Interviewer: What surface of the target, glutathione peroxidase, does this 76-residue minibinder cover?
The target sequence is MAVKSVHDFTVKNAKGEDVDLSIYKGKTLLIVNVASQCGLTNSNYTELSKLYENYKEKDFEILAFPCNQFGGQEPGDNEQIVEFACTRFKAEYPIFDKIDVNGNNAAPLYKFLKSSKGGFLGSSIKWNFSKFMVDKDGNVVDRYAPTTSPMSIEKDLKKLLGVS
The starting binder is DEERIRELRREEREMAARMSPRRRRLFERGMRELRRQGAEAVKKMSPSELYNYMKTLIAIALDAVREAEEEEAAAR

Designer: Mostly loops. The binder's second and third helices lie across the target's Phe120 to Trp127 and Ala145 to Thr148, and reach its helical Leu40, Glu47 and Ser152. All structures and outcomes here are computed, not measured.

Interviewer: What happens with Gly30→Asn + Gln37→Ile in the binder?

Designer: In the second helix, Gly30 grazes the target's Phe120 and Leu121, while Gln37 hydrogen bonds to its Thr148 and Ala145 backbone. The mutant ranks lower than the starting design, which stays the current lead. The model cannot place it reliably, so neither mutation can be singled out.

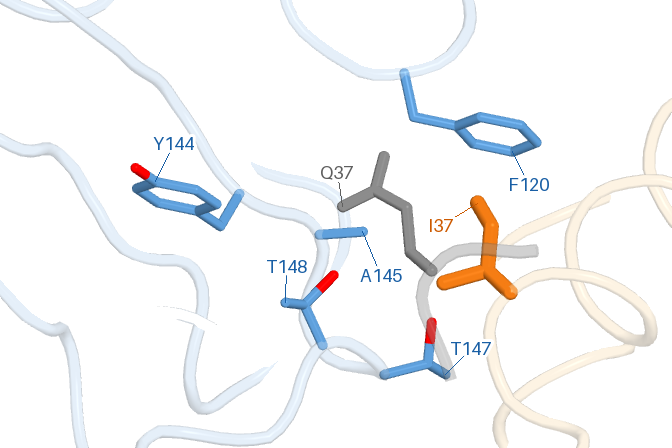
Gln37→Ile near Ala145, Thr147 and Thr148, with the old side chain gray, the new one orange and target residues blue. Dashes in these pictures mark polar contacts in a single prediction; the text follows the consensus of the predictions, so the two can differ.

Interviewer: And Lys44→Leu + Ala64→Gln?

Designer: Lys44 forms a salt bridge with the target's Glu47, and Ala64, in the third helix, rests against its Lys126. Computed binding goes down, and the pose is uncertain. Leucine cannot keep the charge pair and glutamine may crowd the target, so either could contribute.

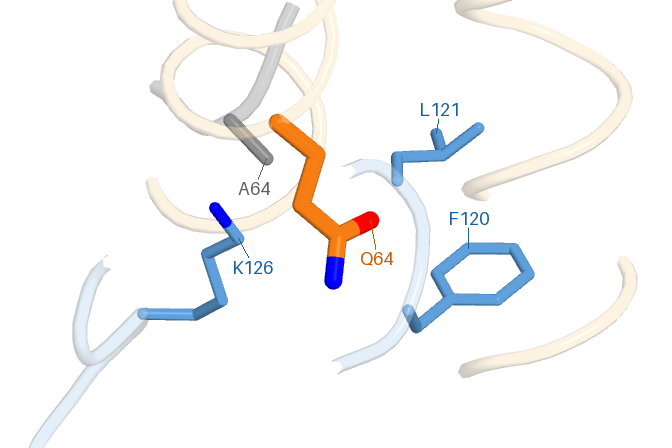
Ala64→Gln beside the target's Phe120, Leu121 and Lys126.

Interviewer: What about Gln37→Ile + Ile60→Met?

Designer: Gln37 is the polar link to the target's Ala145 and Thr148; Ile60, in the third helix, nestles against its Lys126, Trp127 and Pro146. The pair scores below the current lead, with no dependable geometry. Flexible methionine may fit less snugly than branched isoleucine, but the change at 37 could equally be responsible.

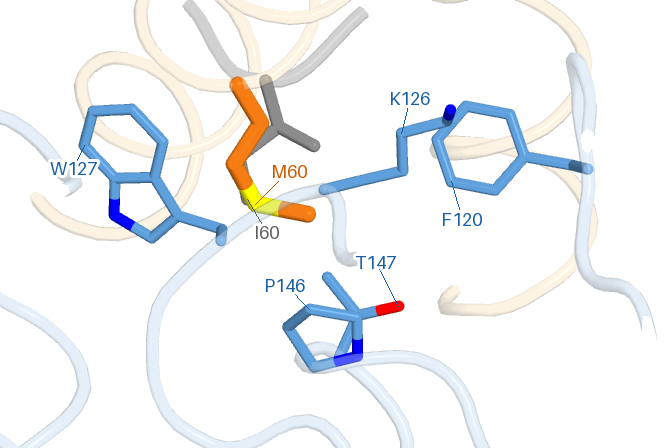
Ile60→Met among the target's Lys126, Trp127 and Pro146.

Interviewer: How does Gly30→Ala + Gln37→Glu fare?

Designer: Gly30 has only slight contact with the target, whereas Gln37 bonds to its Ala145 backbone. This mutant is predicted to be deleterious, and its placement is unresolved. Glutamate cannot donate a hydrogen bond and may dislike burial there, though alanine's effect is not separated.

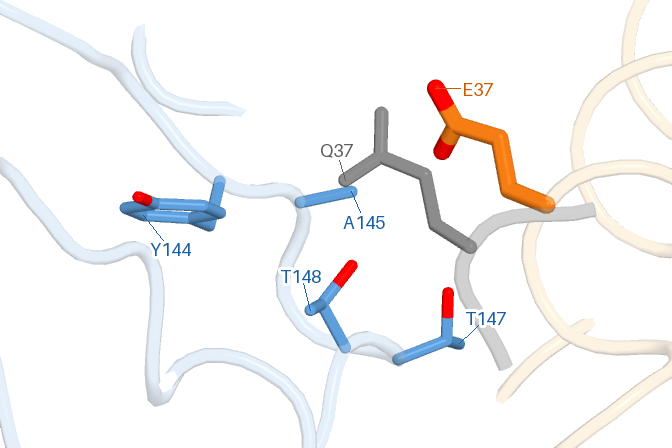
Gln37→Glu near the target's Ala145, Thr147 and Thr148.

Interviewer: What does Gly38→Asp do alone?

Designer: Gly38, in the second helix, just brushes the target's Thr147. The mutant is less likely to bind, by the model, and has no trustworthy pose. There may be little room for a charged side chain so close to that loop.

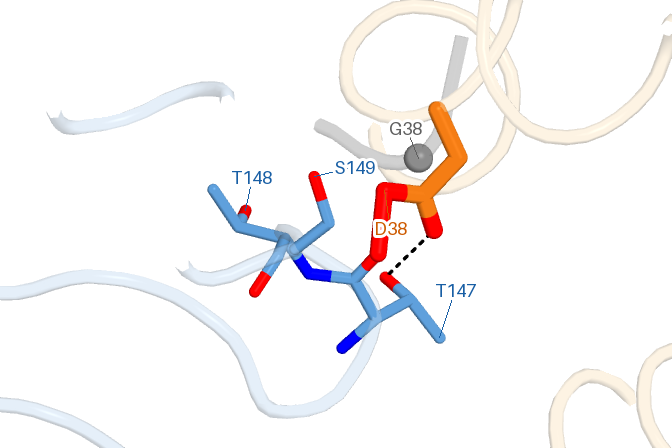
Gly38→Asp beside the target's Thr147, Thr148 and Ser149.

Interviewer: And Glu33→Gln + Leu34→Ala?

Designer: Both lean on the target's Phe120, and Leu34 also contacts Thr147 and makes a backbone hydrogen bond with it. Computed binding falls sharply, leaving no clear arrangement. I suspect the loss of leucine's hydrophobic bulk, though the mutations are not tested apart.

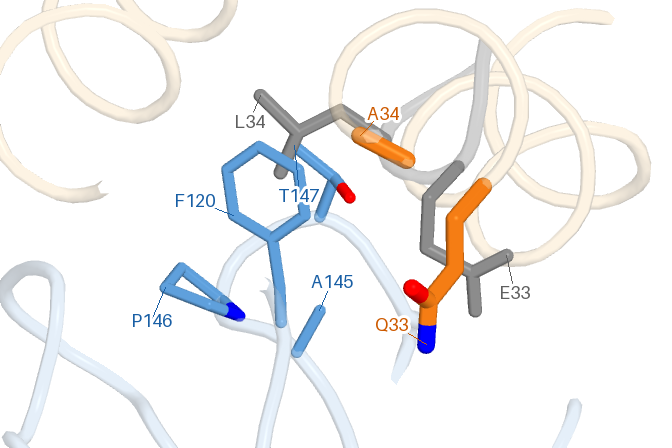
Glu33→Gln + Leu34→Ala near the target's Phe120 and Thr147.

Interviewer: What about Val65→Gln?

Designer: Val65, in the third helix, lightly touches the target's Leu121. The mutant ranks lower and cannot be positioned with confidence. So slight a contact does not explain the result.

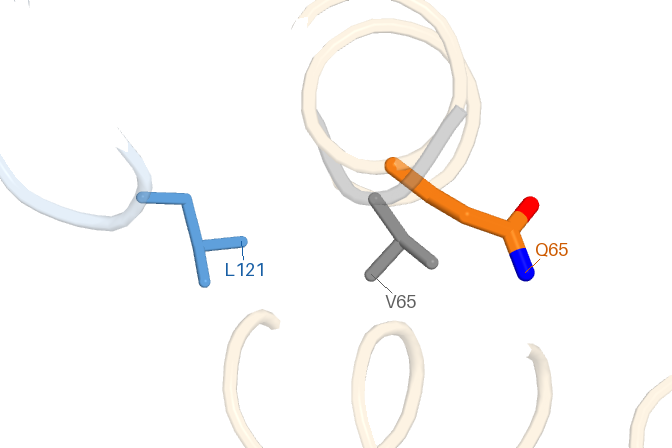
Val65→Gln next to the target's Leu121.

Interviewer: How about Glu40→Val + Ile60→Tyr?

Designer: The binder's Glu40 lies against the target's Ser152, and Ile60 against its Lys126, Trp127 and Pro146. This scores far below the current lead, without a reliable pose. Tyrosine may be too large for that space, and valine is also less favorable in a helix.

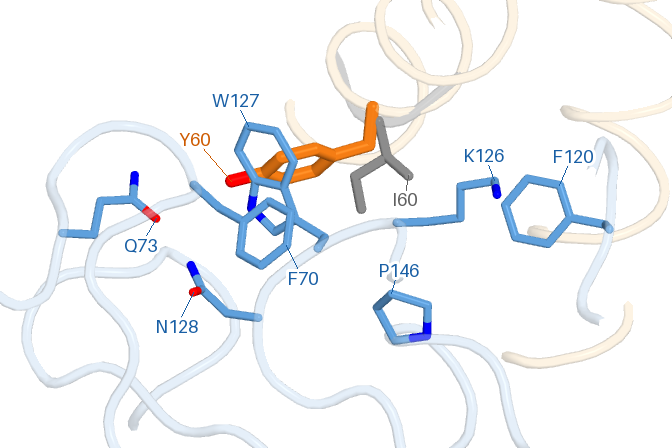
Ile60→Tyr, laid onto the earlier design's pose, near the target's Lys126, Trp127 and Pro146.

Interviewer: And Ile60→Lys by itself?

Designer: This replaces the same hydrophobic contact with the target's Trp127 and its neighbors. It is predicted to be strongly deleterious, and the complex is poorly defined. A partly buried positive charge beside the target's Lys126 is probably costly.

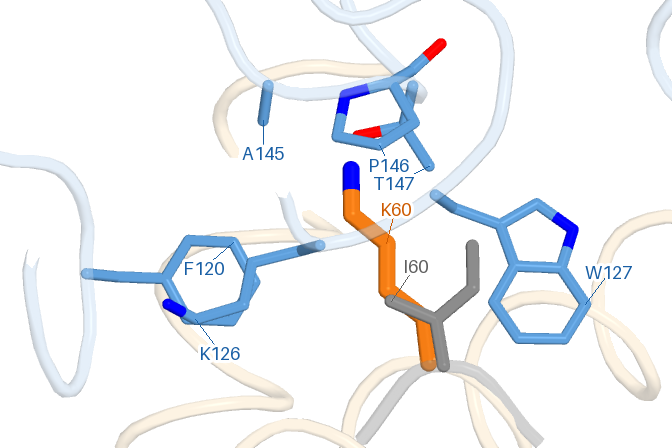
Ile60→Lys, laid onto the earlier design's pose, among the target's Lys126, Trp127 and Pro146.

Interviewer: What does Ile60→Phe give?

Designer: A flat ring replaces the branched chain between the target's Trp127 and Pro146. Computed binding goes down steeply, again with uncertain placement. Hydrophobicity alone seems insufficient here; size and shape probably matter too.

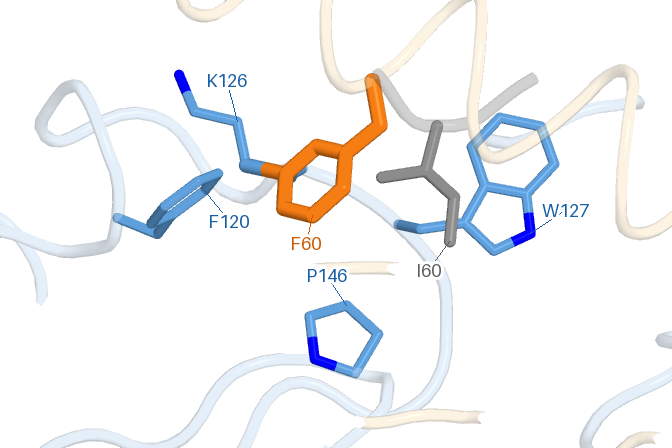
Ile60→Phe among the target's Phe120, Lys126, Trp127 and Pro146.

Interviewer: What happens with Gln37→Ser + Glu67→Gln?

Designer: Gln37 hydrogen bonds to the target's Ala145 and Thr148, and Glu67, in the third helix, to its Ser124. The mutant ranks higher and becomes the current lead. Gln67 keeps the Ser124 bond, Ser37 only skims the target's Ala145, Thr147 and Thr148, and Ile60 loses touch with Pro146. Gln37's bonds therefore look dispensable. A smaller residue at 37 or a neutral one at 67 may help, but the contacts don't say which.

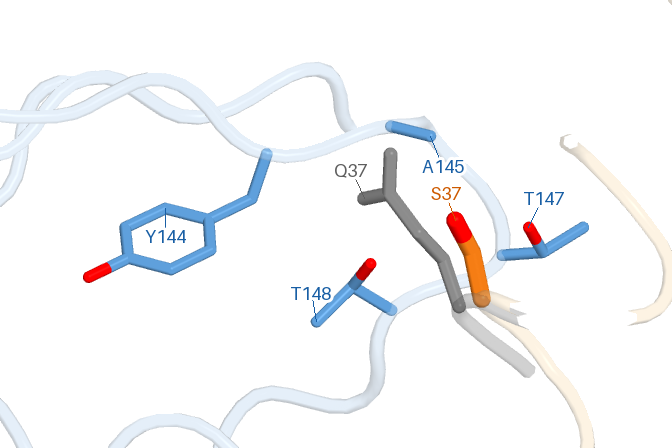
Gln37→Ser near the target's Ala145, Thr147 and Thr148.

Interviewer: And Asp63→Glu on that background?

Designer: Asp63, in the third helix, sits against the target's Trp127. The mutation is predicted to be beneficial and is carried forward. Glu63 keeps that contact, while Ala64 now meets the target's Phe120, Gln67 bonds to its Ile125 backbone and Glu71 bonds to its Ser124. Glutamate is longer and better suited to a helix, which may seat this stretch more closely against the loop.

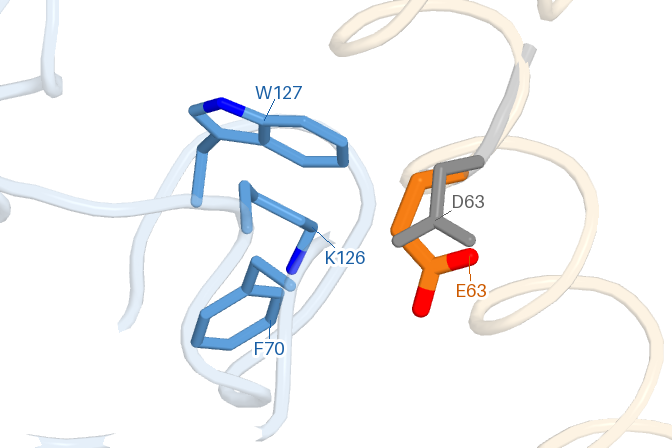
Asp63→Glu near the target's Phe70, Lys126 and Trp127.

Interviewer: What about Leu26→Asp + Leu34→His?

Designer: Leu26, in the second helix, grazes the target's Leu121, and Leu34 contacts its Phe120 and Thr147. The mutant scores below the current lead and is set aside. Asp26 presses against Leu121, and His34 keeps the Thr147 contacts but loses Phe120. The binder's Arg29 shifts from Leu121 to Phe120, Leu57 leaves Thr147, and Gln67 gains a bond to the target's Lys126. Putting polar groups beside this hydrophobic patch plausibly outweighs the new contacts.

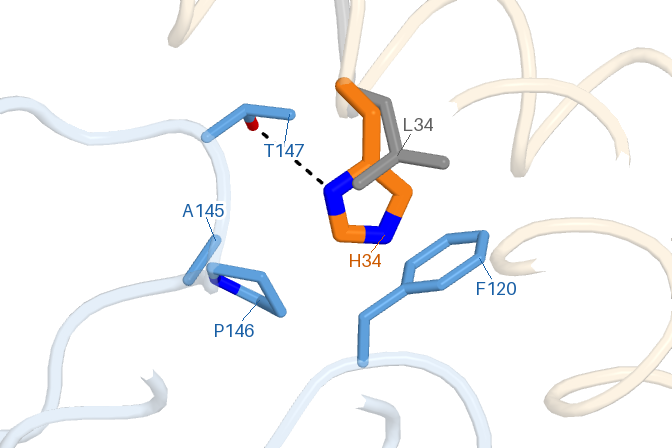
Leu34→His near the target's Phe120, Pro146 and Thr147.

Interviewer: How does Ile60→Leu + Gln67→Asn compare?

Designer: In the current lead, Ile60 rests on the target's Trp127, while Gln67 touches its Ser124 and bonds to the Ile125 backbone. The mutant ranks far lower. Leu60 reaches the target's Lys126 and Pro146 as well as Trp127, so extra contacts are no guarantee. Asn67 still touches Ser124 but loses the backbone bond, probably because it is shorter. That loss or leucine's different branching could explain the drop.

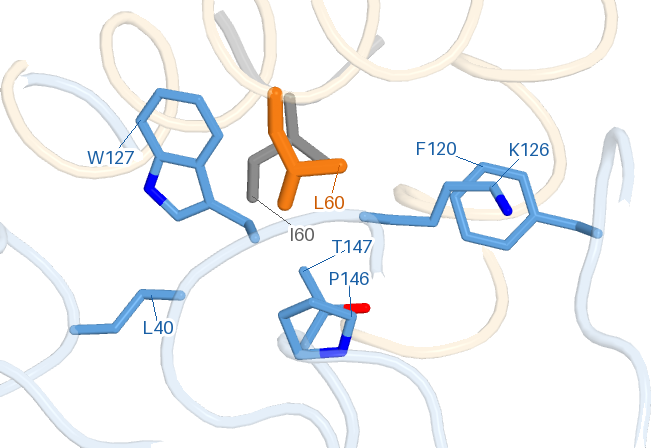
Ile60→Leu among the target's Lys126, Trp127 and Pro146.

Interviewer: And Ala41→Leu + Thr56→Leu?

Designer: Ala41, in the second helix, has no consistent target contact; Thr56, in the third, touches the target's Leu40. Computed binding goes up, and both mutations join the current lead. Leu41 reaches the target's Thr147 and Ser149, and Leu56 spans its Gly39, Leu40 and Trp127. Meanwhile Leu34 and Leu57 stop packing against Thr147, and Ala59 leaves Trp127. The leucines likely fill spare space with nonpolar surface, though their shares are unknown.

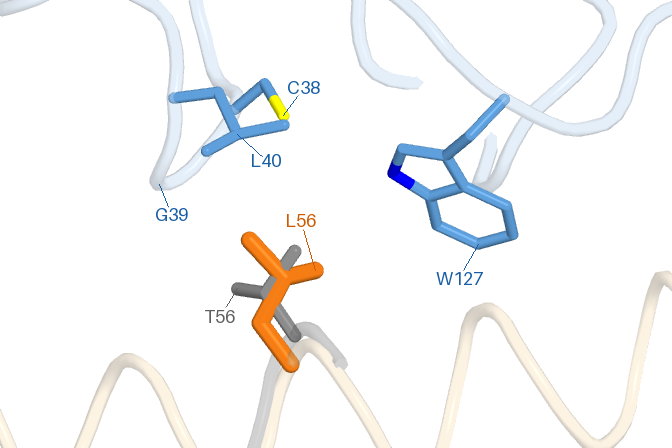
Thr56→Leu near the target's Gly39, Leu40 and Trp127.

Interviewer: What does Arg29→Glu do?

Designer: Arg29, in the second helix, lies along the target's Leu121. The mutation is predicted to be neutral, and the current lead keeps arginine. Glu29 makes the same contact, suggesting that the side chain's carbon stem matters more than its charge.

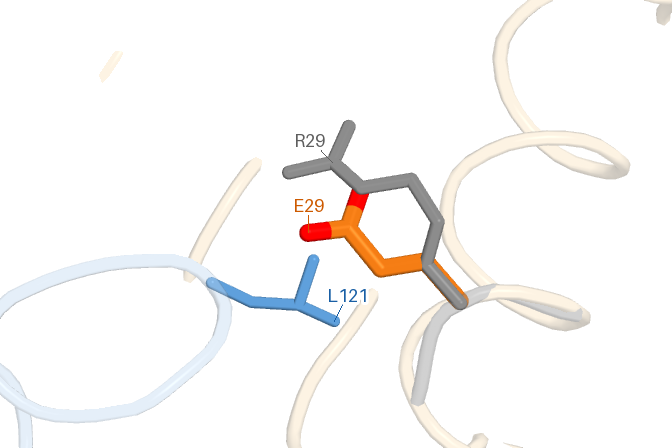
Arg29→Glu beside the target's Leu121.

Interviewer: And Ala64→Glu + Gln67→Ala?

Designer: Ala64 tucks against the target's Phe120 and Lys126; Gln67 touches its Ser124 and Lys126 and bonds to the Ile125 backbone. The mutant is much less likely to bind, by the model, and has no credible pose. Glutamate may crowd position 64, as glutamine may have, and alanine cannot supply the side-chain hydrogen bond at 67.

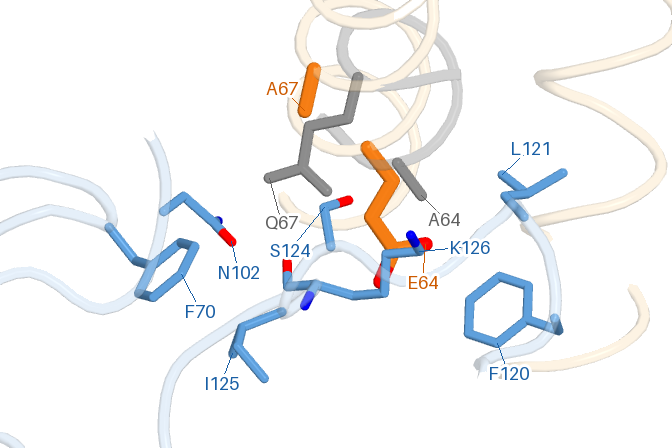
Ala64→Glu + Gln67→Ala near the target's Phe120, Ser124, Ile125 and Lys126.

Interviewer: Which design comes out best overall?

Designer: The one carrying Gln37→Ser + Ala41→Leu + Thr56→Leu + Asp63→Glu + Glu67→Gln. It ranks far higher than the start, with a confidently predicted interface in which Ser37 hydrogen bonds to the target's Thr147.
Its sequence is DEERIRELRREEREMAARMSPRRRRLFERGMRELRRSGAELVKKMSPSELYNYMKLLIAIALEAVRQAEEEEAAAR

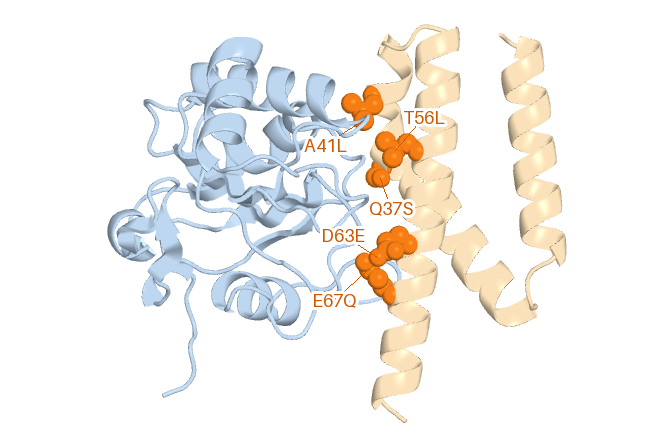
The whole final complex, with the target pale blue, the binder pale orange and side chains that differ from the start as orange spheres.

Interviewer: So what does this target want from a binder?

Designer: The predictions favor closely fitted nonpolar side chains: Leu34 on the target's Phe120, Ile60 on its Trp127, Leu56 between its Leu40 and Trp127, and Leu41 by its Thr147 and Ser149. The binder's Tyr53 also contacts the target's Leu40 and Thr147, but is never varied. Around these, the model prefers Glu63 over aspartate beside Trp127, and the best design uses long polar Gln67 and Glu71 to hydrogen bond with the target's Ser124 and Ile125. Small residues appear to suit binder positions 37, 38 and 64, while 29 accepts either charge.

The predictions argue against lysine or phenylalanine at binder position 60, aspartate at 38 and glutamine at 65. They also disfavor replacing Leu34, enlarging Ala64 or shortening Gln67, although that evidence comes only from paired mutations.